The target is a DUF86 domain-containing protein from Cyanophyceae: MMERQLAEFLQDILDTIADIETFTDNVEFEAFQVNREKVLAVIKSIEILGEAVKKVPDYIRSQYPDIPWRSIAGMRDVLVHEYWGIDVNIIWATVQEGLPSLKAAIAEIATDVSES

The starting binder is a nanobody, numbered sequentially along its chain: EVQLVESGGGVVQPGGSLRLSCAASGFDFSKSLMYWYRQAAGIERELIASILSSGSTKYVDSVKGRFTISRDNSENTMYLQMNSLRAEDTGLYYCAKLKNGFLVPKPPLKEDQLVWGQGTLVTVSS

The two are predicted to dock like this:
Amino acid sequence: MMERQLAEFLQDILDTIADIETFTDNVEFEAFQVNREKVLAVIKSIEILGEAVKKVPDYIRSQYPDIPWRSIAGMRDVLVHEYWGIDVNIIWATVQEGLPSLKAAIAEIATDVSES
Amino acid sequence: EVQLVESGGGVVQPGGSLRLSCAASGFDFSKSLMYWYRQAAGIERELIASILSSGSTKYVDSVKGRFTISRDNSENTMYLQMNSLRAEDTGLYYCAKLKNGFLVPKPPLKEDQLVWGQGTLVTVSS
Repeated sequence: MMERQLAEFLQDILDTIADIETFTDNVEFEAFQVNREKVLAVIKSIEILGEAVKKVPDYIRSQYPDIPWRSIAGMRDVLVHEYWGIDVNIIWATVQEGLPSLKAAIAEIATDVSES
Repeated sequence: EVQLVESGGGVVQPGGSLRLSCAASGFDFSKSLMYWYRQAAGIERELIASILSSGSTKYVDSVKGRFTISRDNSENTMYLQMNSLRAEDTGLYYCAKLKNGFLVPKPPLKEDQLVWGQGTLVTVSS
């Protein structure tokens, strides 16, 4: 049960990253920031990603200490107050700077889990 | 071992110009969202400008039209061109980046969520 649940959580993370990649594929930032539907889709996907990362058990997190698990799990609080609008700069930076390394790390964890 | 080193500060008369530089190392600068902050004596650091990896920029109202943030990804360097300087622009100017590539729980960004340079002093005096 724990192995199946963990594998499902890891796959949920990978699927959510793949969704974000699809939403931003061949999209320049200038087009992204004015496309409210796409911005909201990415925001929702980041929230889902943060929730999914919370389900990764501590014994896995301790084996991968270079991953900023707390920051990733906290991403659901990324929505800005309406007076400030949505800070699409930070959303874009997460997609460009953060997600590639997370994707690689989760894929490695998924491989390790499947082999044990 | 992220390092940010500011330079270009100095003393200038009102209406003058300065260009600040931020030399970056220890991370992939070409992918990073970068910030300029400033700090006047006795107050907290204030965000003044940001620049995406794409070159897209954002400014606070008090500097809009007078300051221009730019980057040279081939030199791992960010710049702040400051024109029409005023006495209230006096302060210590910092470049900064997020400690990691992931979002913080809630804006505004807290100082412990950022990596900072040492700062460069800008003095605007008549």

All structures described here, and every gain, loss or lack of change in affinity, are computed rather than measured.

The first mutant carries S56R, in CDR2 of the binder, where the serine rests against target F29. This change yields a binder predicted to be looser than the starting design. The mutant cannot be placed reliably on the target, so the contacts of the arginine are unknown. A long, charged side chain may fit poorly where a small one lies beside the aromatic ring.

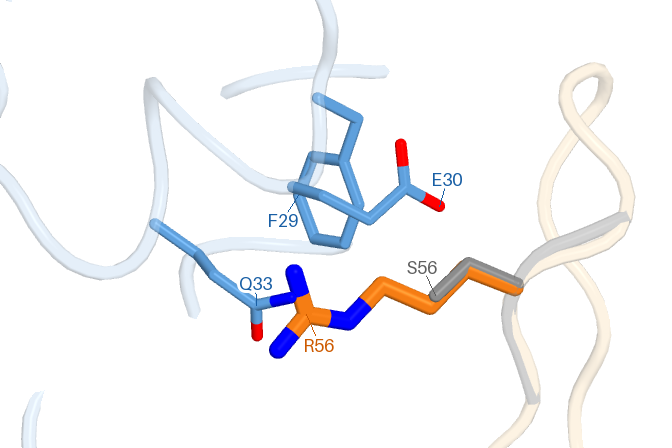
S56R is overlaid on the earlier design's pose near target F29, E30 and Q33, with the old side chain gray, the new one orange and target residues blue. Each close-up shows one of several predicted models, with close polar atoms joined by dashes; some don't hold up in repeat predictions, and the text doesn't count them.

S56R+K97M combines the same change beside target F29 with one in CDR3, where K97 forms a salt bridge to target E97. Compared with the starting design, the pair is predicted to reduce affinity. No dependable binding geometry emerges. Methionine keeps much of the length of lysine but cannot pair with a carboxylate, although S56R could account for the loss by itself.

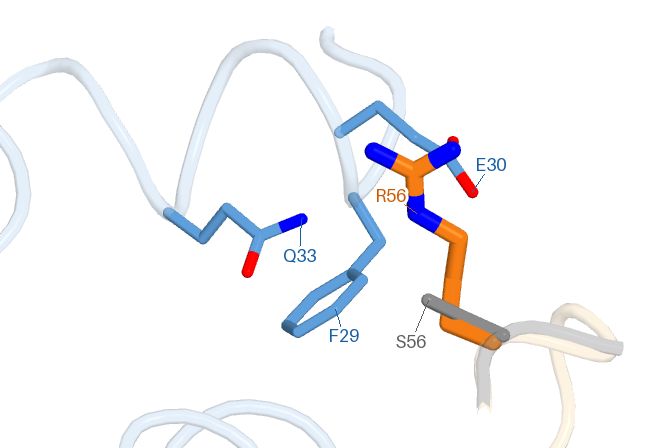
S56R from this mutant is overlaid on the earlier pose, beside target F29, E30 and Q33.

L52S+K58N alters two CDR2 residues: L52 lies against target F29, N89 and W92, and K58 forms a salt bridge to target D87. With the binder so modified, its predicted affinity falls. The modelled complex is too uncertain to assign new contacts. Serine offers the aromatic residues less surface and asparagine lacks a positive charge, so either change could be responsible.

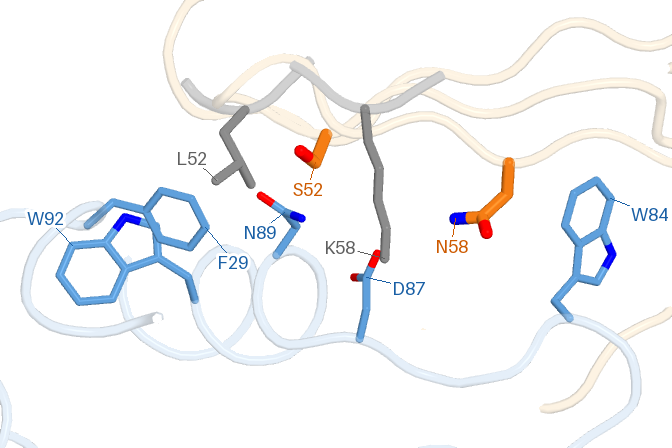
L52S+K58N is shown with target F29, W84, D87, N89 and W92.

K97Y+F102L replaces the lysine paired with target E97 and the CDR3 phenylalanine that sits among target P68, I72, G98 and L102. The computed affinity trails that of the starting design. Neither new side chain can be located with confidence. Tyrosine gives up the charge pairing, and leucine may fill the largely nonpolar patch less fully than a ring does.

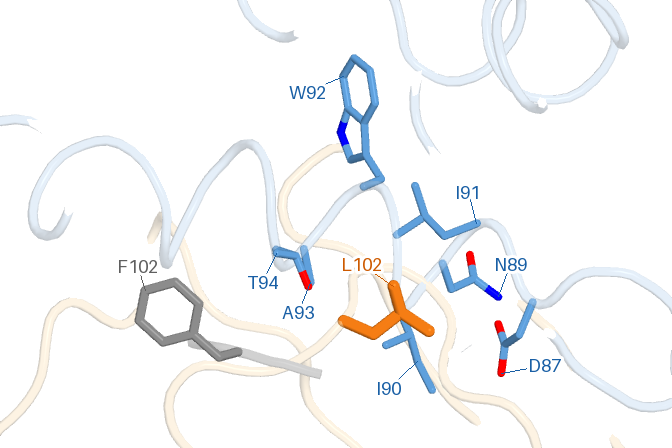
F102L is superimposed on the earlier pose, with target D87, N89, I90, W92 and T94 among the residues drawn.

In N100F+F102L, the same ring is removed from its nonpolar patch along with binder N100, which contacts target P68 and hydrogen bonds to target S71. The result is expected to bind more loosely than the starting design. Its position on the target is unresolved. Phenylalanine at 100 cannot make the side-chain hydrogen bond, and an aromatic group there apparently does not make up for what the pair removes.

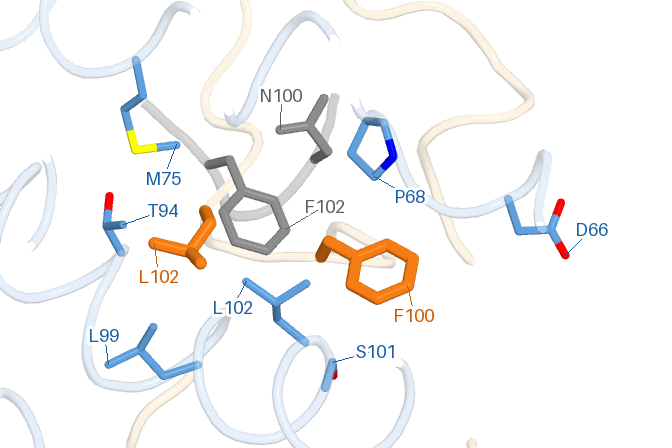
N100F+F102L appears with target residues including P68, M75, T94 and L102.

F102V+L103T changes the phenylalanine and its neighbor L103, which only grazes target S71, M75, I90 and T94. Relative to the starting design, this mutant is predicted to lose affinity. There is no trustworthy pose from which to read contacts. Both replacements are shorter and beta-branched, so they might withdraw nonpolar surface from the target helices or alter the shape of the loop.

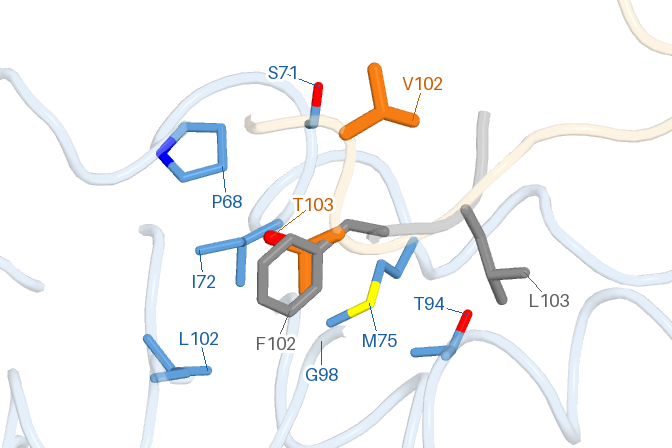
F102V+L103T is laid over the earlier pose, near target P68, S71, I72, M75, T94, G98 and L102.

L33D+K97Y affects CDR1, where L33 meets target I90 and A93, as well as the salt bridge from binder K97 to target E97. Modelled affinity drops below that of the starting design. The binding mode is uncertain. Plausibly, aspartate is costly to bury against nonpolar residues, and both changes make the binder less positive near an acidic part of the target.

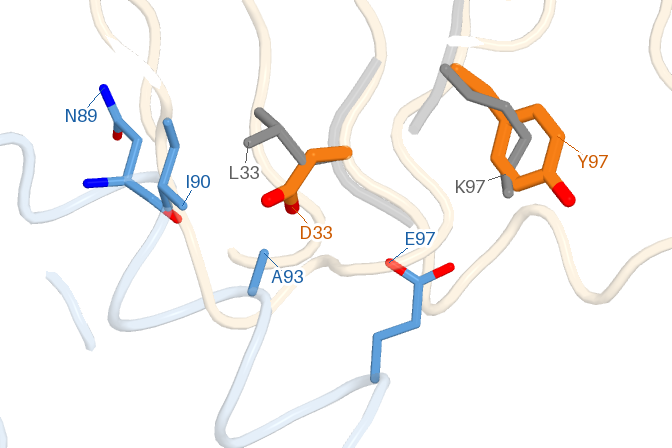
L33D+K97Y is overlaid on the earlier pose with target N89, I90, A93 and E97.

S56N makes a more conservative replacement of the serine next to target F29. The affinity predicted for it falls short of the starting design's. The asparagine's contacts cannot be established. Since arginine and asparagine each do worse as single changes, limited room or a local preference for serine seems a likelier explanation than charge alone.

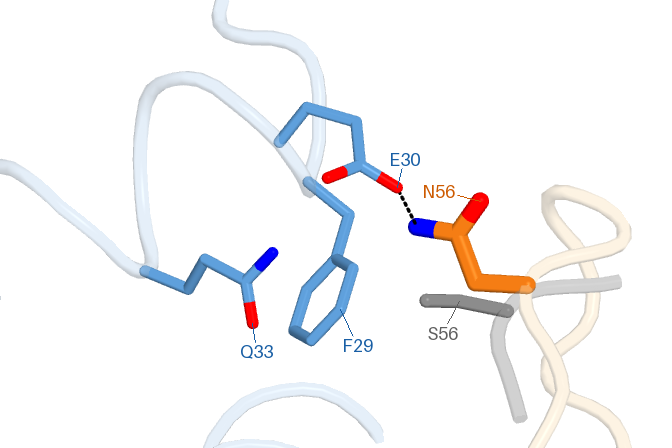
S56N is shown beside target F29, E30 and Q33.

S32T+P105D replaces a CDR1 serine that hydrogen bonds to target E97 and a CDR3 proline in glancing contact with target V78. Together they yield a weaker predicted binder than the starting design. No reliable arrangement of the complex is found. Threonine retains a hydroxyl, but its methyl group could disturb the hydrogen bond, while aspartate would bring a charge near the valine.

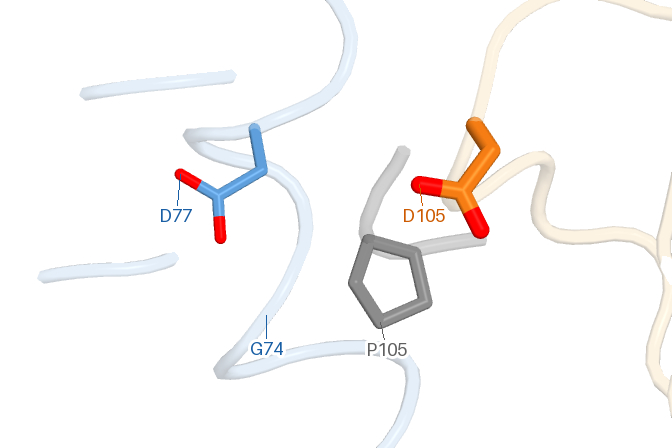
P105D is superimposed on the earlier pose, with target G74 and D77.

K99P+P107D changes two CDR3 residues that have no persistent contact with the target in the starting design. Compared with that design, the pair is predicted to lower affinity. The mutant has no well-defined pose, and lost contacts do not explain the result. Adding one proline and removing another may change the conformations open to the loop.

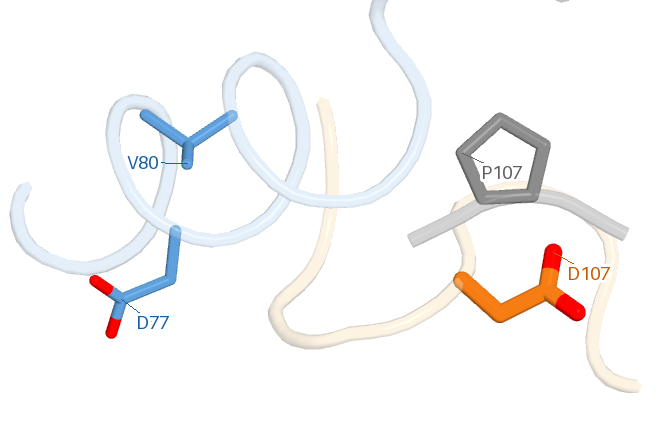
P107D is drawn with target D77 and V80.

In K31Q+G101L, binder K31 lightly touches target Q96 and E97, and binder G101 skims target A93, T94, E97 and G98. With these replacements, computed affinity declines from the starting level. The new contacts are undetermined. Glycine lets a loop approach a helix closely, so a leucine may obstruct that approach, though the lost lysine charge could also matter.

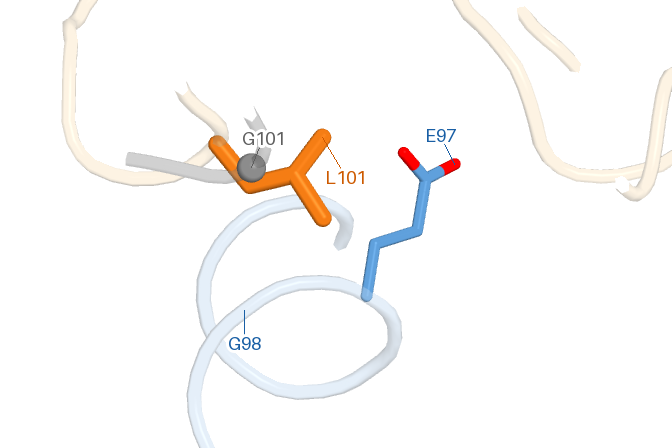
G101L is shown with target E97 and G98.

S56N+P107D joins the change beside target F29 to the replacement of a proline that makes no lasting target contact. The expected affinity trails that of the starting design, which is still the best design so far. This mutant also lacks a credible pose. The outcome agrees with that of S56N alone and says little about position 107.

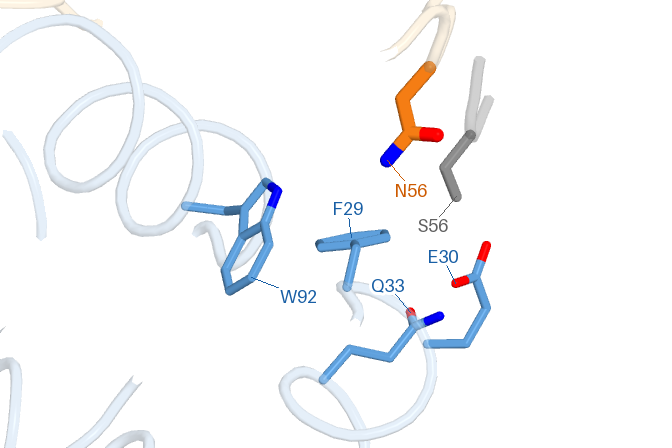
S56N appears with target F29, E30, Q33 and W92.

P105A replaces the CDR3 proline at the edge of target V78. It yields a binder predicted to be tighter than the starting design, and is carried forward. The alanine makes only light contact with target V78, I86 and I90, but interactions appear elsewhere in the loop. Binder L98 settles against target I90, the backbone of binder G101 hydrogen bonds to target T94, and binder F102 reaches target S71. Releasing the proline's backbone constraint probably lets CDR3 sit more closely. The earlier S32T+P105D also removes this proline, so either the replacement matters or S32T masks the benefit.

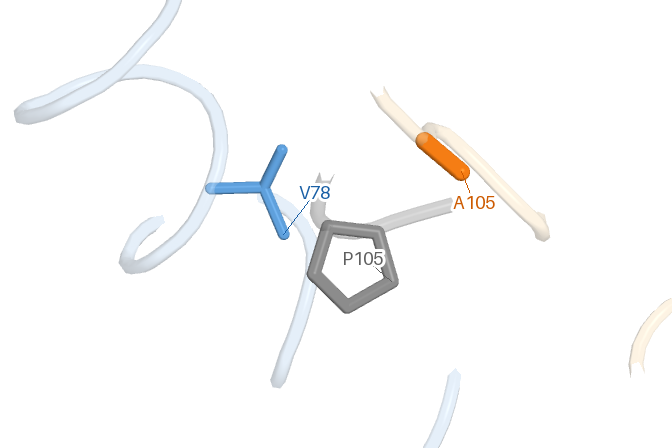
P105A is shown near target V78, with the old binder overlaid on the new pose.

P107D is next made alone in the P105A design, where P107 now lies against target D87. Compared with the best design so far, it is predicted to reduce affinity. The aspartate merely brushes target E82. Binder L103 gains contact with target I90, but the L98, G101 and F102 interactions that arrived with P105A disappear. In this setting the change seems to unsettle the loop, and nearby acidic target residues may disfavor another carboxylate.

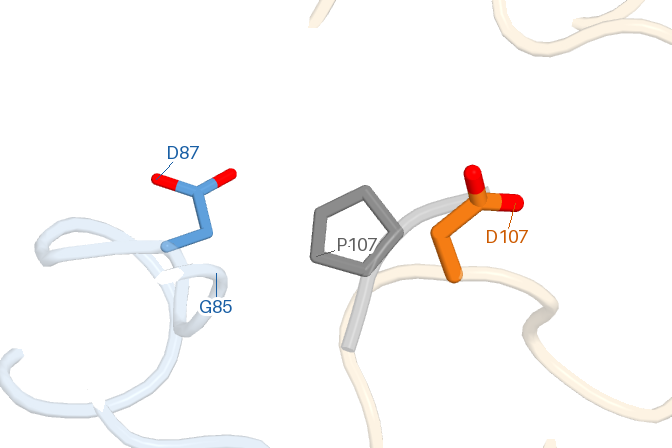
P107D is drawn with target G85 and D87.

L52N+P107D, also made in the P105A design, replaces both the leucine against target F29, N89 and W92 and the proline against target D87. Predicted affinity rises greatly, and both changes are kept. Binder N52 stays against target F29 and N89 and adds a hydrogen bond to the latter, while D107 has no stable target partner. Binder S53 and S54 now hydrogen bond to target W92, and S54 also meets target F29. A hydrogen bond from binder S56 to target E30 is lost, as is the contact of binder F102 with target S71.

Because P107D alone is unfavorable in the same background, the gain points to L52N, although whether it depends on D107 is untested. Asparagine is close to leucine in size but polar, which may let it engage target N89 while the neighboring serines approach the aromatic residues. The shorter serine in L52S+K58N may be unable to do this, but that mutant also gives up the lysine paired with target D87.

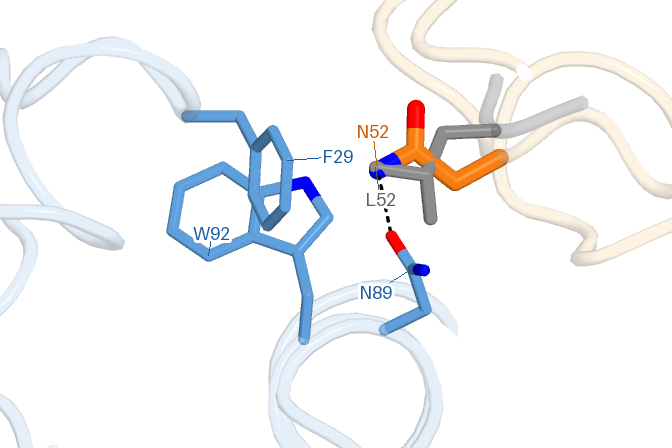
L52N is shown with target F29, N89 and W92.

P108D+Q113N alters two CDR3 residues that do not consistently touch the target. The computed affinity is about equal to that of the best design so far, and the changes are not retained. Neither new residue makes a steady contact, which suggests that these positions lie outside the binding surface.

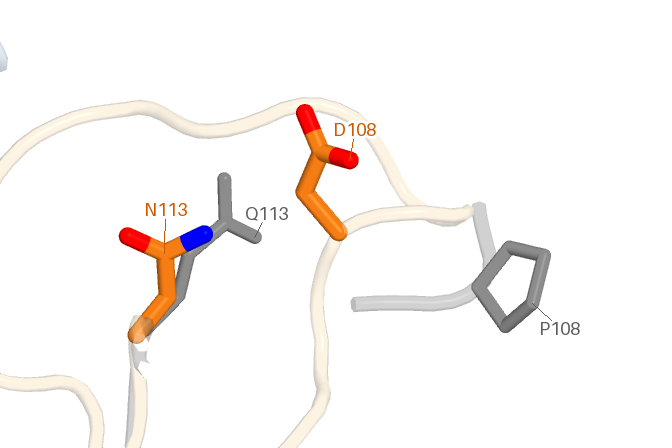
P108D+Q113N is shown with the old binder overlaid on the new pose and no target residue near enough to draw.

The best design overall is L52N+P105A+P107D, which is predicted to bind far better than the starting nanobody and has an interface modelled with moderate confidence: EVQLVESGGGVVQPGGSLRLSCAASGFDFSKSLMYWYRQAAGIERELIASINSSGSTKYVDSVKGRFTISRDNSENTMYLQMNSLRAEDTGLYYCAKLKNGFLVAKDPLKEDQLVWGQGTLVTVSS

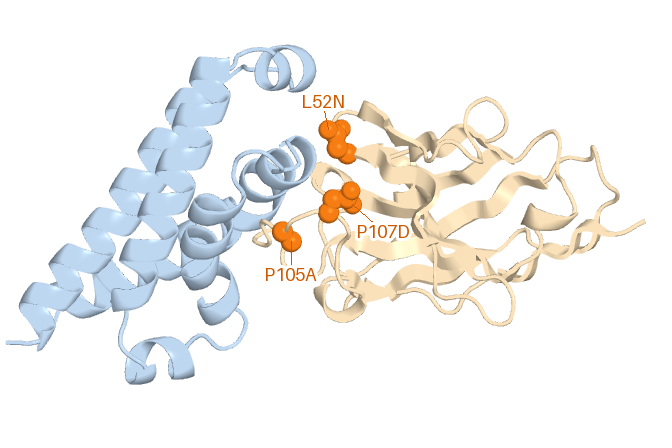
The final complex has the target in pale blue and the binder in pale orange, with side chains that differ from the start as orange spheres.

The predictions favor a binder that meets target F29, N89 and W92 with compact polar side chains in CDR2: asparagine at 52 and serines at 53, 54 and 56. Nonpolar contact comes from binder L33, against target N89, I90 and A93, and from the ring of binder F102, among target P68, I72, M75, G98 and L102, with binder N100 also against P68. Lysines suit the acidic residues: binder K58 and K97 form salt bridges to target D87 and E97, while binder K31 and K106 rest against target E97 and E82. In CDR3, the models favor alanine over proline at 105, with glycine at 101 bonding through its backbone to target T94.

The predictions argue most directly against arginine or asparagine at binder position 56, and against aspartate at 107 without N52. Removing the charge at 58 or 97, shrinking F102, placing an acid at 33 and adding bulk at 101 also accompany weaker predicted binding, but each is tested only alongside another change, so their individual costs remain uncertain.